# Shaping a minibinder against glutathione S-transferase T2

Our target is the N-terminal domain of glutathione S-transferase T2 from Arabidopsis thaliana. The site runs from a helix face, across a strand, to a loop bearing a proline and a methionine.

Here is the target: MKLKVYADRMSQPSRAVLIFCKVNEIQFDEILISLGKRQQLSPEFKEINPMGKVPAIVDGRLKLFESHAILIYLSSAYASVV

And here is our starting minibinder, 66 residues long: MSKSKRDKIFELLEQIVREQEELASKVRSLEANGELSDKKQDKAYKEYKKKSAPLIAKIYEIINSN

Structure prediction before any mutation:
């Protein structure tokens, strides 16, 4: 099972999540949800985030949206114990 | 971050996940009933934020505690 990050790099909250993953070497699949093509409004994406906004993640069975919640989750679940 | 702090954060995150699932259920119910509108979706989101925002704040308090 692999972390999927649904994002559009045109979105600042999406970039925050993508950068966090890259800086912390968290393995993930970046899945583009093109805001320009209104893909965030598709039924497929709304199964993950009913508000039709990026970013959102799927990690196994977990679906989570809103960048603050996502970042808290990633830092807690993927951060090394120091 | 200590294991105890991590456990508390995960408990609060689980509550946020449940609140997001409740929001999804509400939006899907409105859509199924032909009642979904931008106004009703925004209302459902604001009700969700009333519940989730305090949980986020509690998480930040735990993160910022020394």
């Amino acid at each position: 099972m692999k972390l999927k990050v649904y994002a559009d790099r045109m979105s600042q909250p999406s970039r925050a999540v993508l950068i966090f993953c890259k800086v912390n070497e968290i393995q993930f699949d970046e899945i583009l949800i093109s805001l320009g093509k209104r893909q965030q409004l598709s039924p497929e994406f709304k199964e993950i985030n009913p508000m039709g906004k990026v970013p959102a993640i799927v990690d196994g069975r977990l679906k989570l949206f809103e960048s603050h919640a996502i970042l808290i989750y990633l830092s807690s679940a993927y951060a090394s114990v120091v | 971050m200590s294991k105890s702090k991590r456990d508390k954060i995960f408990e609060l995150l689980e509550q946020i996940v449940r609140e997001q699932e409740e929001l999804a259920s509400k939006v899907r119910s409105l859509e199924a009933n032909g009642e979904l509108s931008d106004k009703k979706q925004d209302k459902a989101y604001k009700e969700y934020k009333k519940k989730s925002a305090p949980l986020i704040a509690k998480i930040y308090e735990i993160i910022n505690s020394n």

The binder meets the site with two helices. From the first, F10 and L13 lie against the target's helix around Y73, Q20 hydrogen-bonds to the backbone of target F65, and L23, A24 and V27 cover the loop at P50 and M51. From the second, Y45, Y48 and K49 surround target E66.

All the structures and binding effects here are computed predictions, not laboratory measurements. Each design changes the binder and is compared with the current lead, the best design so far, from which it is made.

## L13F/V27S/Y45K

We begin with binder L13, which rests on target I72 and Y73; V27, on P50; and Y45, which touches M51 and hydrogen-bonds to E66. The design is predicted to bind far more weakly. It has no reliable placement on the target, so we cannot tell which change is responsible.

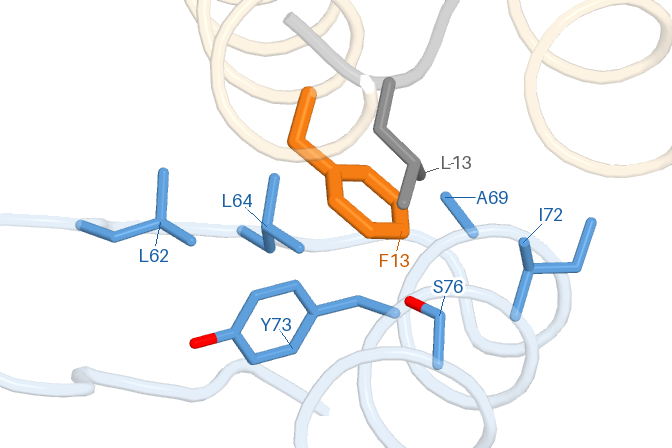
L13F near target I72 and Y73, with the old side chain in gray, the new one in orange and target residues in blue. Dashes in these pictures mark polar contacts in a single prediction; the text goes by what most predictions agree on, which may be fewer bonds.

## L23Y

Binder L23 sits against target M51 and F65. With tyrosine there, predicted binding is far weaker, and no dependable pose emerges. A long ring with a polar tip probably fits this greasy patch poorly.

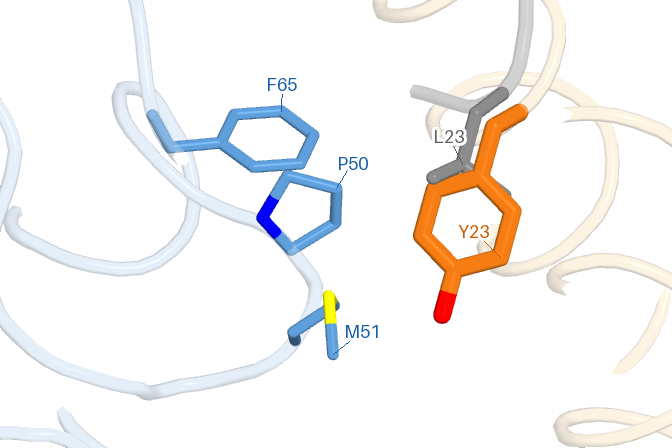
L23Y beside target P50, M51 and F65.

## Q20F/Y48R

Both of these binder residues make hydrogen bonds, Q20 to the target's F65 backbone and Y48 to E66. The pair of changes is predicted to weaken binding greatly, leaving the pose uncertain. Phenylalanine cannot replace glutamine's bond, though the arginine may also contribute.

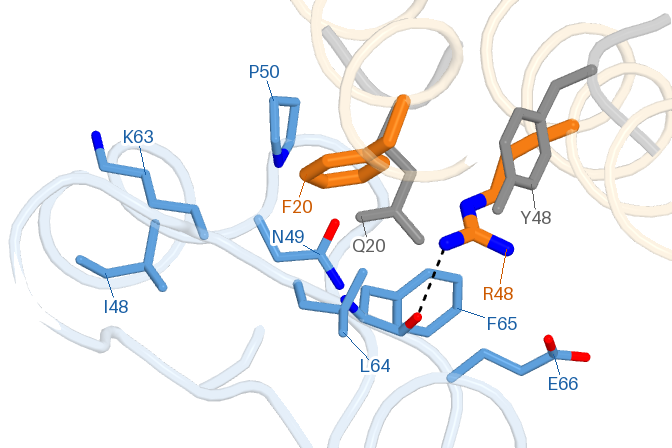
Q20F/Y48R with target residues including F65 and E66.

## I9V

On the binder's first helix, I9 only grazes target I72 and S76. Shorten it to valine, and predicted binding stays about the same. Valine grazes the same residues, so the missing carbon seems to matter little. We keep the starting design.

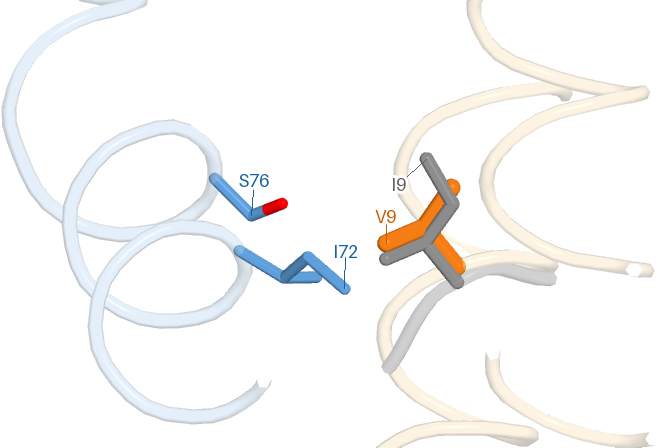
I9V next to target I72 and S76.

## R6Q/Q20S/I56V

Binder R6 brushes target S76 and A79, I56 brushes A69 and I72, and Q20 holds the F65 backbone. This design is predicted to bind much more weakly, and its position is unresolved. Serine may be too short to reach that backbone, but the other changes cloud the question.

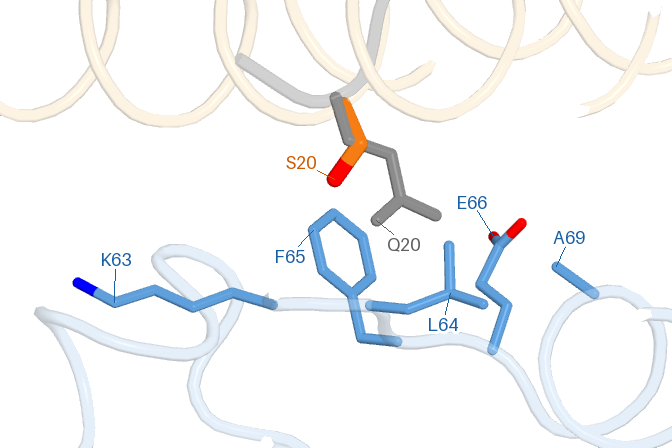
Q20S, laid onto the earlier design's pose, near target L64, F65 and E66.

## A24G/Y45E

Binder A24 lies against target P50, while Y45 touches M51 and bonds to E66. The prediction is essentially unchanged binding, so the current lead stays.

G24 hardly reaches P50, and E45 keeps M51 but gives up E66. Nearby, binder Q41 trades its M51 contact for a hydrogen bond to the P50 backbone, L23 and Y48 gain contacts on that loop, and R28 loses its bond to the E47 backbone. These shifts may cancel out.

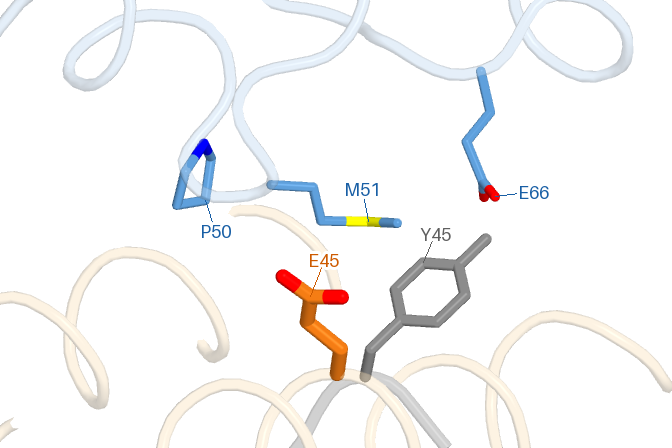
Y45E with target P50, M51 and E66.

## F10Y/Y60F

Now we add a hydroxyl to binder F10, which covers target Y73, S76 and A77, and remove one from Y60, which skims H68 and I72. Predicted binding weakens, with no trustworthy pose. Burying a hydroxyl at position 10 could be costly, although this design does not isolate it.

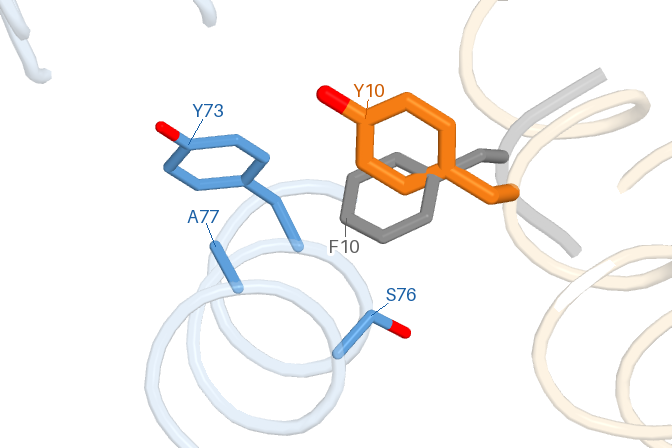
F10Y against target Y73, S76 and A77.

## Y45I

Here binder Y45, the partner of target M51 and E66, changes alone. The isoleucine version is predicted to bind more weakly and cannot be placed with confidence. Glutamate, alongside A24G, gives up the E66 bond without an evident penalty, so isoleucine's branched shape or lack of polarity may be the trouble.

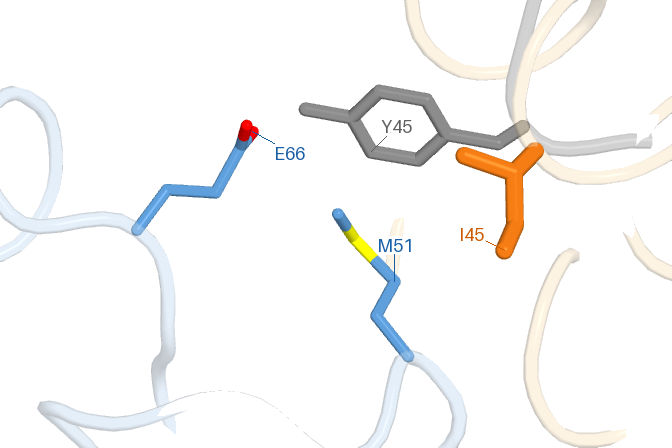
Y45I beside target M51 and E66.

## Q20Y/A24M/Y45V

In the current lead, Q20 bonds to target F65, A24 touches P50, and Y45 meets M51 and E66. Replacing them gives far weaker predicted binding and no settled pose. The larger side chains at 20 and 24 may crowd the interface, and valine may share isoleucine's difficulty at 45.

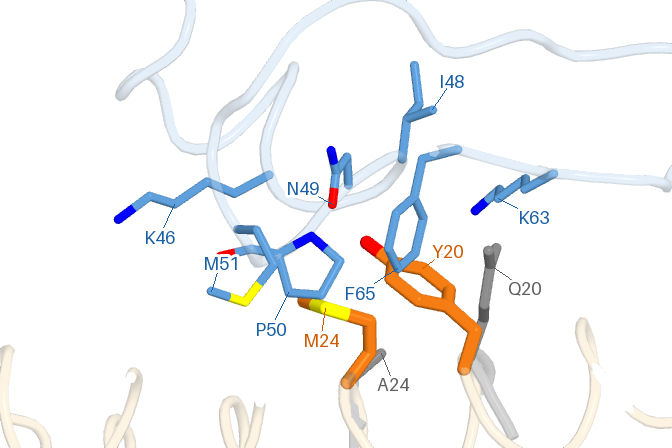
Q20Y/A24M, laid onto the earlier design's pose, near target P50, M51 and F65.

## V17I/A44L/K49E

Binder V17 touches target L62, A44 has no steady partner, and K49 forms a salt bridge with E66. This design is predicted to bind about as tightly as the current lead, which we retain.

I17 keeps L62, and the salt bridge disappears. Binder R28 gains P50 and I56 gains H68, while F10 loses its packing on the target's helix. The salt bridge appears dispensable, at least in this combination.

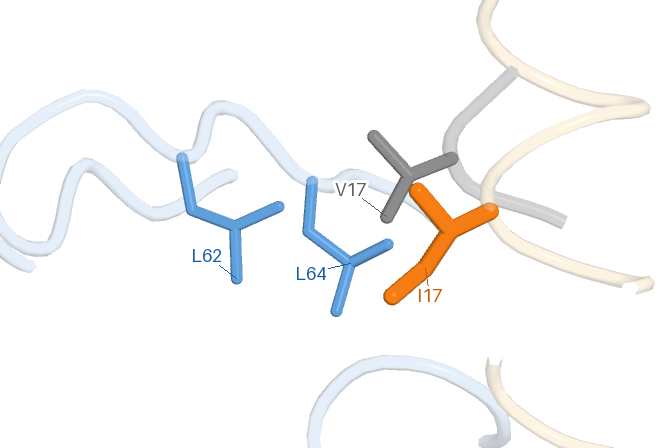
V17I near target L62 and L64.

## F10Y/Y45K

These changes fall at opposite ends of the site, with binder F10 on target Y73, S76 and A77, and Y45 on M51 and E66. Together they are predicted to weaken binding. We have no reliable contacts to inspect, and neither change has been tested alone, so the cause remains open.

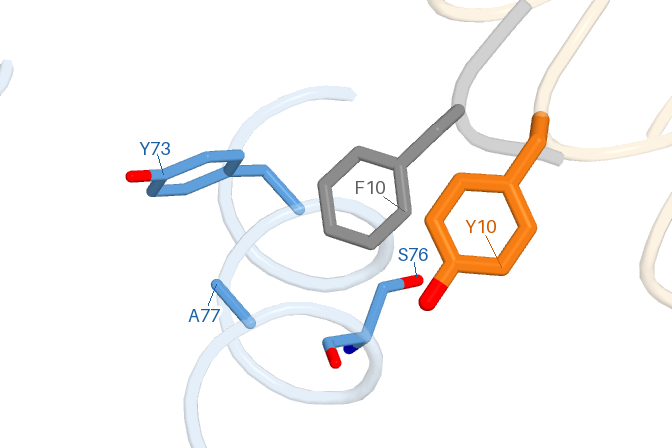
F10Y with target Y73, S76 and A77.

## I9T/I56M

Both binder isoleucines make only glancing contact, I9 with target I72 and S76, and I56 with A69 and I72. The design is predicted to bind far more tightly, and it becomes the current lead.

T9 stays peripheral, whereas M56 now nestles against target H68 and A69. Methionine's longer, flexible chain plausibly fills space that isoleucine cannot reach. That makes it the likelier explanation, but the changes arrive together, and we carry both forward.

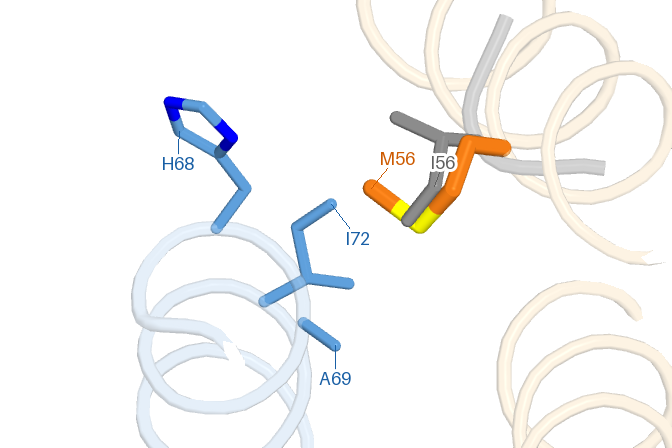
I56M beside target H68, A69 and I72.

## L23F

We return to binder L23, on target M51 and F65. With phenylalanine, the design is predicted to bind more weakly. Yet the ring keeps both partners and adds P50, and binder Q41 gains a bond to the P50 backbone, so the contacts don't explain the result. Taken with L23Y, it suggests that rings suit this position poorly.

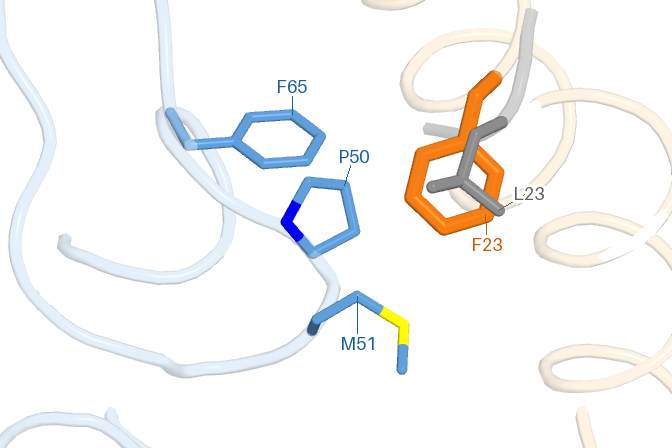
L23F against target P50, M51 and F65.

## L13Y

Binder L13 leans on target I72 and Y73. Tyrosine here is predicted to make binding much weaker, and no convincing pose remains. The space probably fits leucine better than an aromatic ring, which also agrees with the design containing L13F.

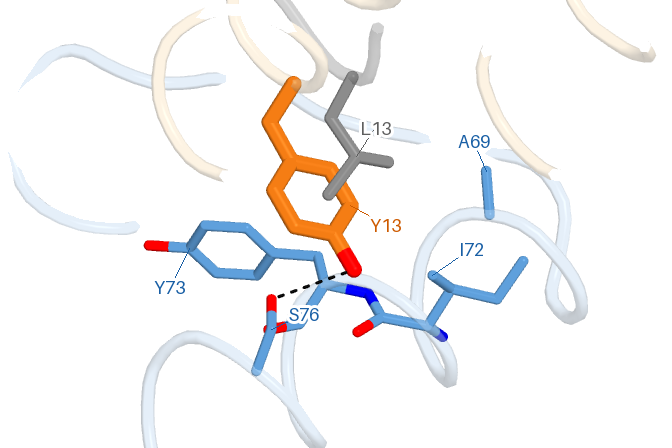
L13Y among target A69, I72, Y73 and S76.

## F10L

The ring of binder F10 spans target Y73, S76 and A77. Swap it for leucine, and the design is predicted to bind more tightly, so F10L joins the current lead. In this structure L10 packs only against S76. Contacts alone don't account for the gain; perhaps a smaller hydrophobic side chain lets the helices seat more comfortably.

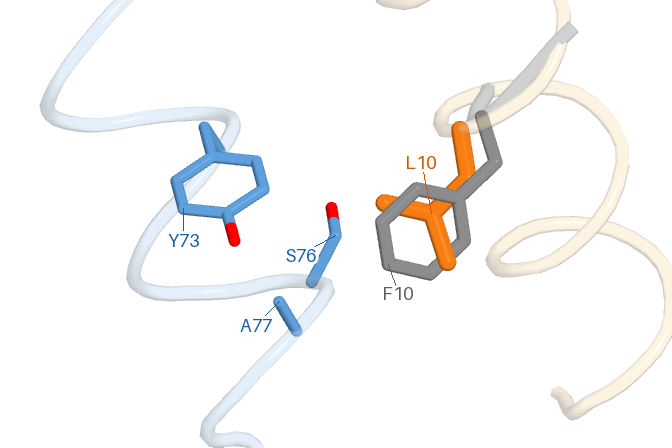
F10L next to target Y73, S76 and A77.

## I16Y/V17A/V27F

Along the binder's first helix, I16 just reaches target L64, V17 rests on L62, and V27 on P50. Tighter binding is predicted, and all three changes enter the current lead.

Y16 hydrogen-bonds to target E66 and lies against E66 and A69. A17 retains only light contact with the strand, and F27 covers both P50 and M51. Meanwhile, binder Y45 and K49 lose their polar links to E66, and Q41 leaves M51. The new bond and broader loop coverage may outweigh those losses, though we cannot divide the credit.

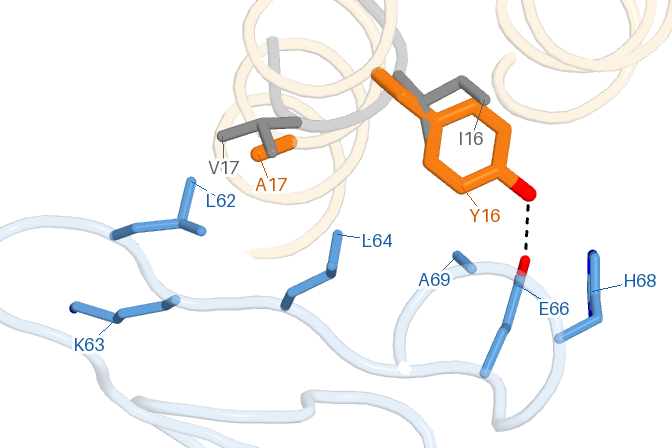
I16Y/V17A near target L62, L64, E66 and A69.

## Q20K/M56F

Binder Q20 bonds to the target's F65 backbone, and M56 sits on H68 and A69. This design is predicted to bind far more weakly, with no clear placement. Lysine lacks glutamine's ability both to donate and to accept hydrogen bonds, and phenylalanine lacks methionine's flexibility. Either could matter.

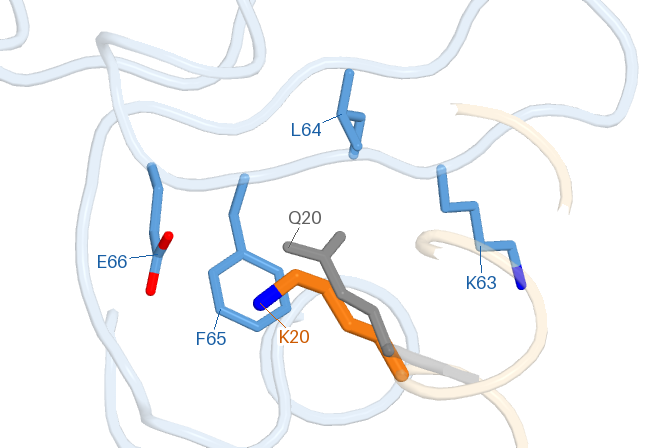
Q20K beside target K63, L64, F65 and E66.

## S4E/I63L

Near the binder's ends, S4 has no lasting target contact, and I63 touches target I72. Predicted binding hardly moves, and neither change is kept. L63 still meets I72, as we might expect of a similar side chain. Binder L13 gains A69 while M56 loses H68, possibly an even trade.

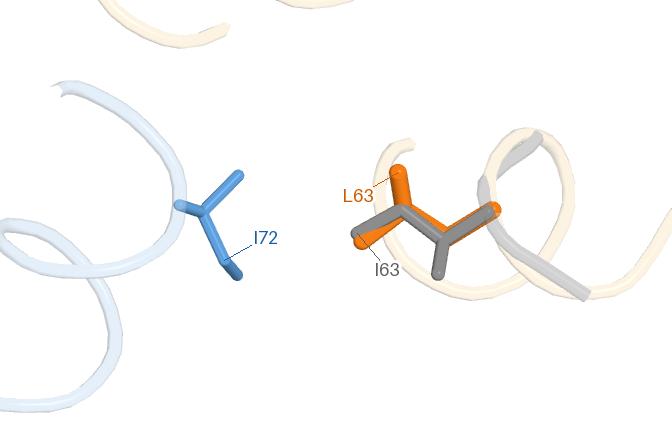
I63L against target I72.

## E14D/K46R

Neither binder E14 nor K46 steadily touches the target. The design is predicted to bind about equally well, so the current lead stands. D14 brushes target L62 and R46 remains without a partner. Both changes preserve charge outside the main interface, which probably explains the indifference.

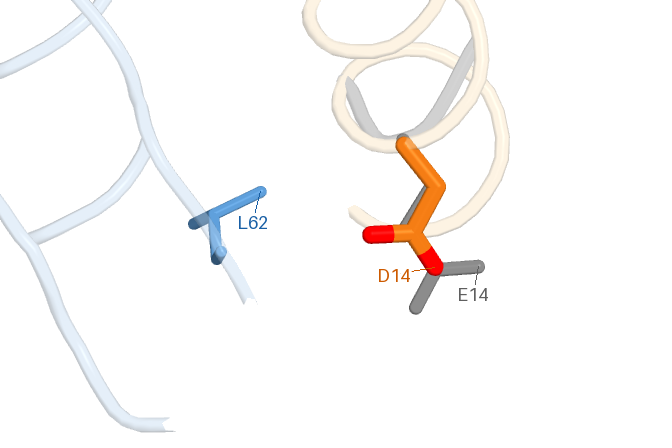
E14D near target L62.

## What this target wants from a binder

Our best design carries I9T/F10L/I16Y/V17A/V27F/I56M. It is predicted to bind far more tightly than the starting design, with a confidently modelled interface.

Here is its sequence: MSKSKRDKTLELLEQYAREQEELASKFRSLEANGELSDKKQDKAYKEYKKKSAPLMAKIYEIINSN

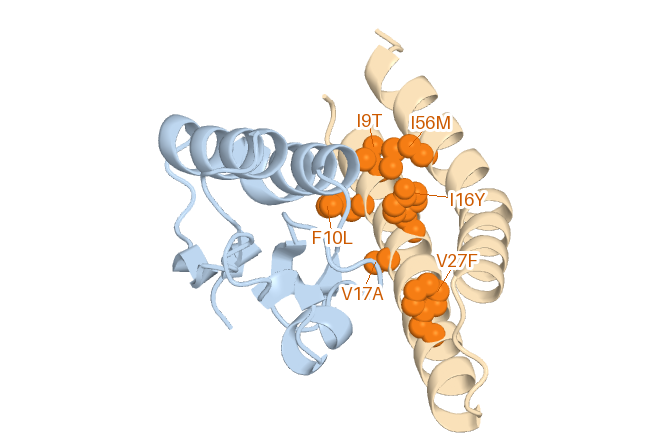
The whole final complex, with the target pale blue, the binder pale orange, and side chains that differ from the start as orange spheres.

So what do the predictions favor? Against the target's helix, they favor aliphatic side chains: leucine at binder position 10, which in the final complex reaches Y73, S76 and A77; leucine at 13, on I72 and Y73; and methionine at 56, on H68 and A69. Binder I59, Y60 and I63 complete the cover of target I72.

In the middle, they favor hydrogen bonds, from glutamine at 20 to the target's F65 backbone and from tyrosines at 16 and 48 to E66. Over the target's P50 and M51 loop, they favor leucine at 23, a small residue at 24, phenylalanine at 27 and tyrosine at 45, with binder R28 pairing with target E47 nearby. Remember that the support for Y16, F27 and M56 comes from combined changes.

The predictions argue against aromatic rings at binder positions 13 and 23, and against isoleucine at 45. Every design that replaces Q20 is predicted to bind far more weakly, although each has other changes too, so the prudent choice is to keep that glutamine.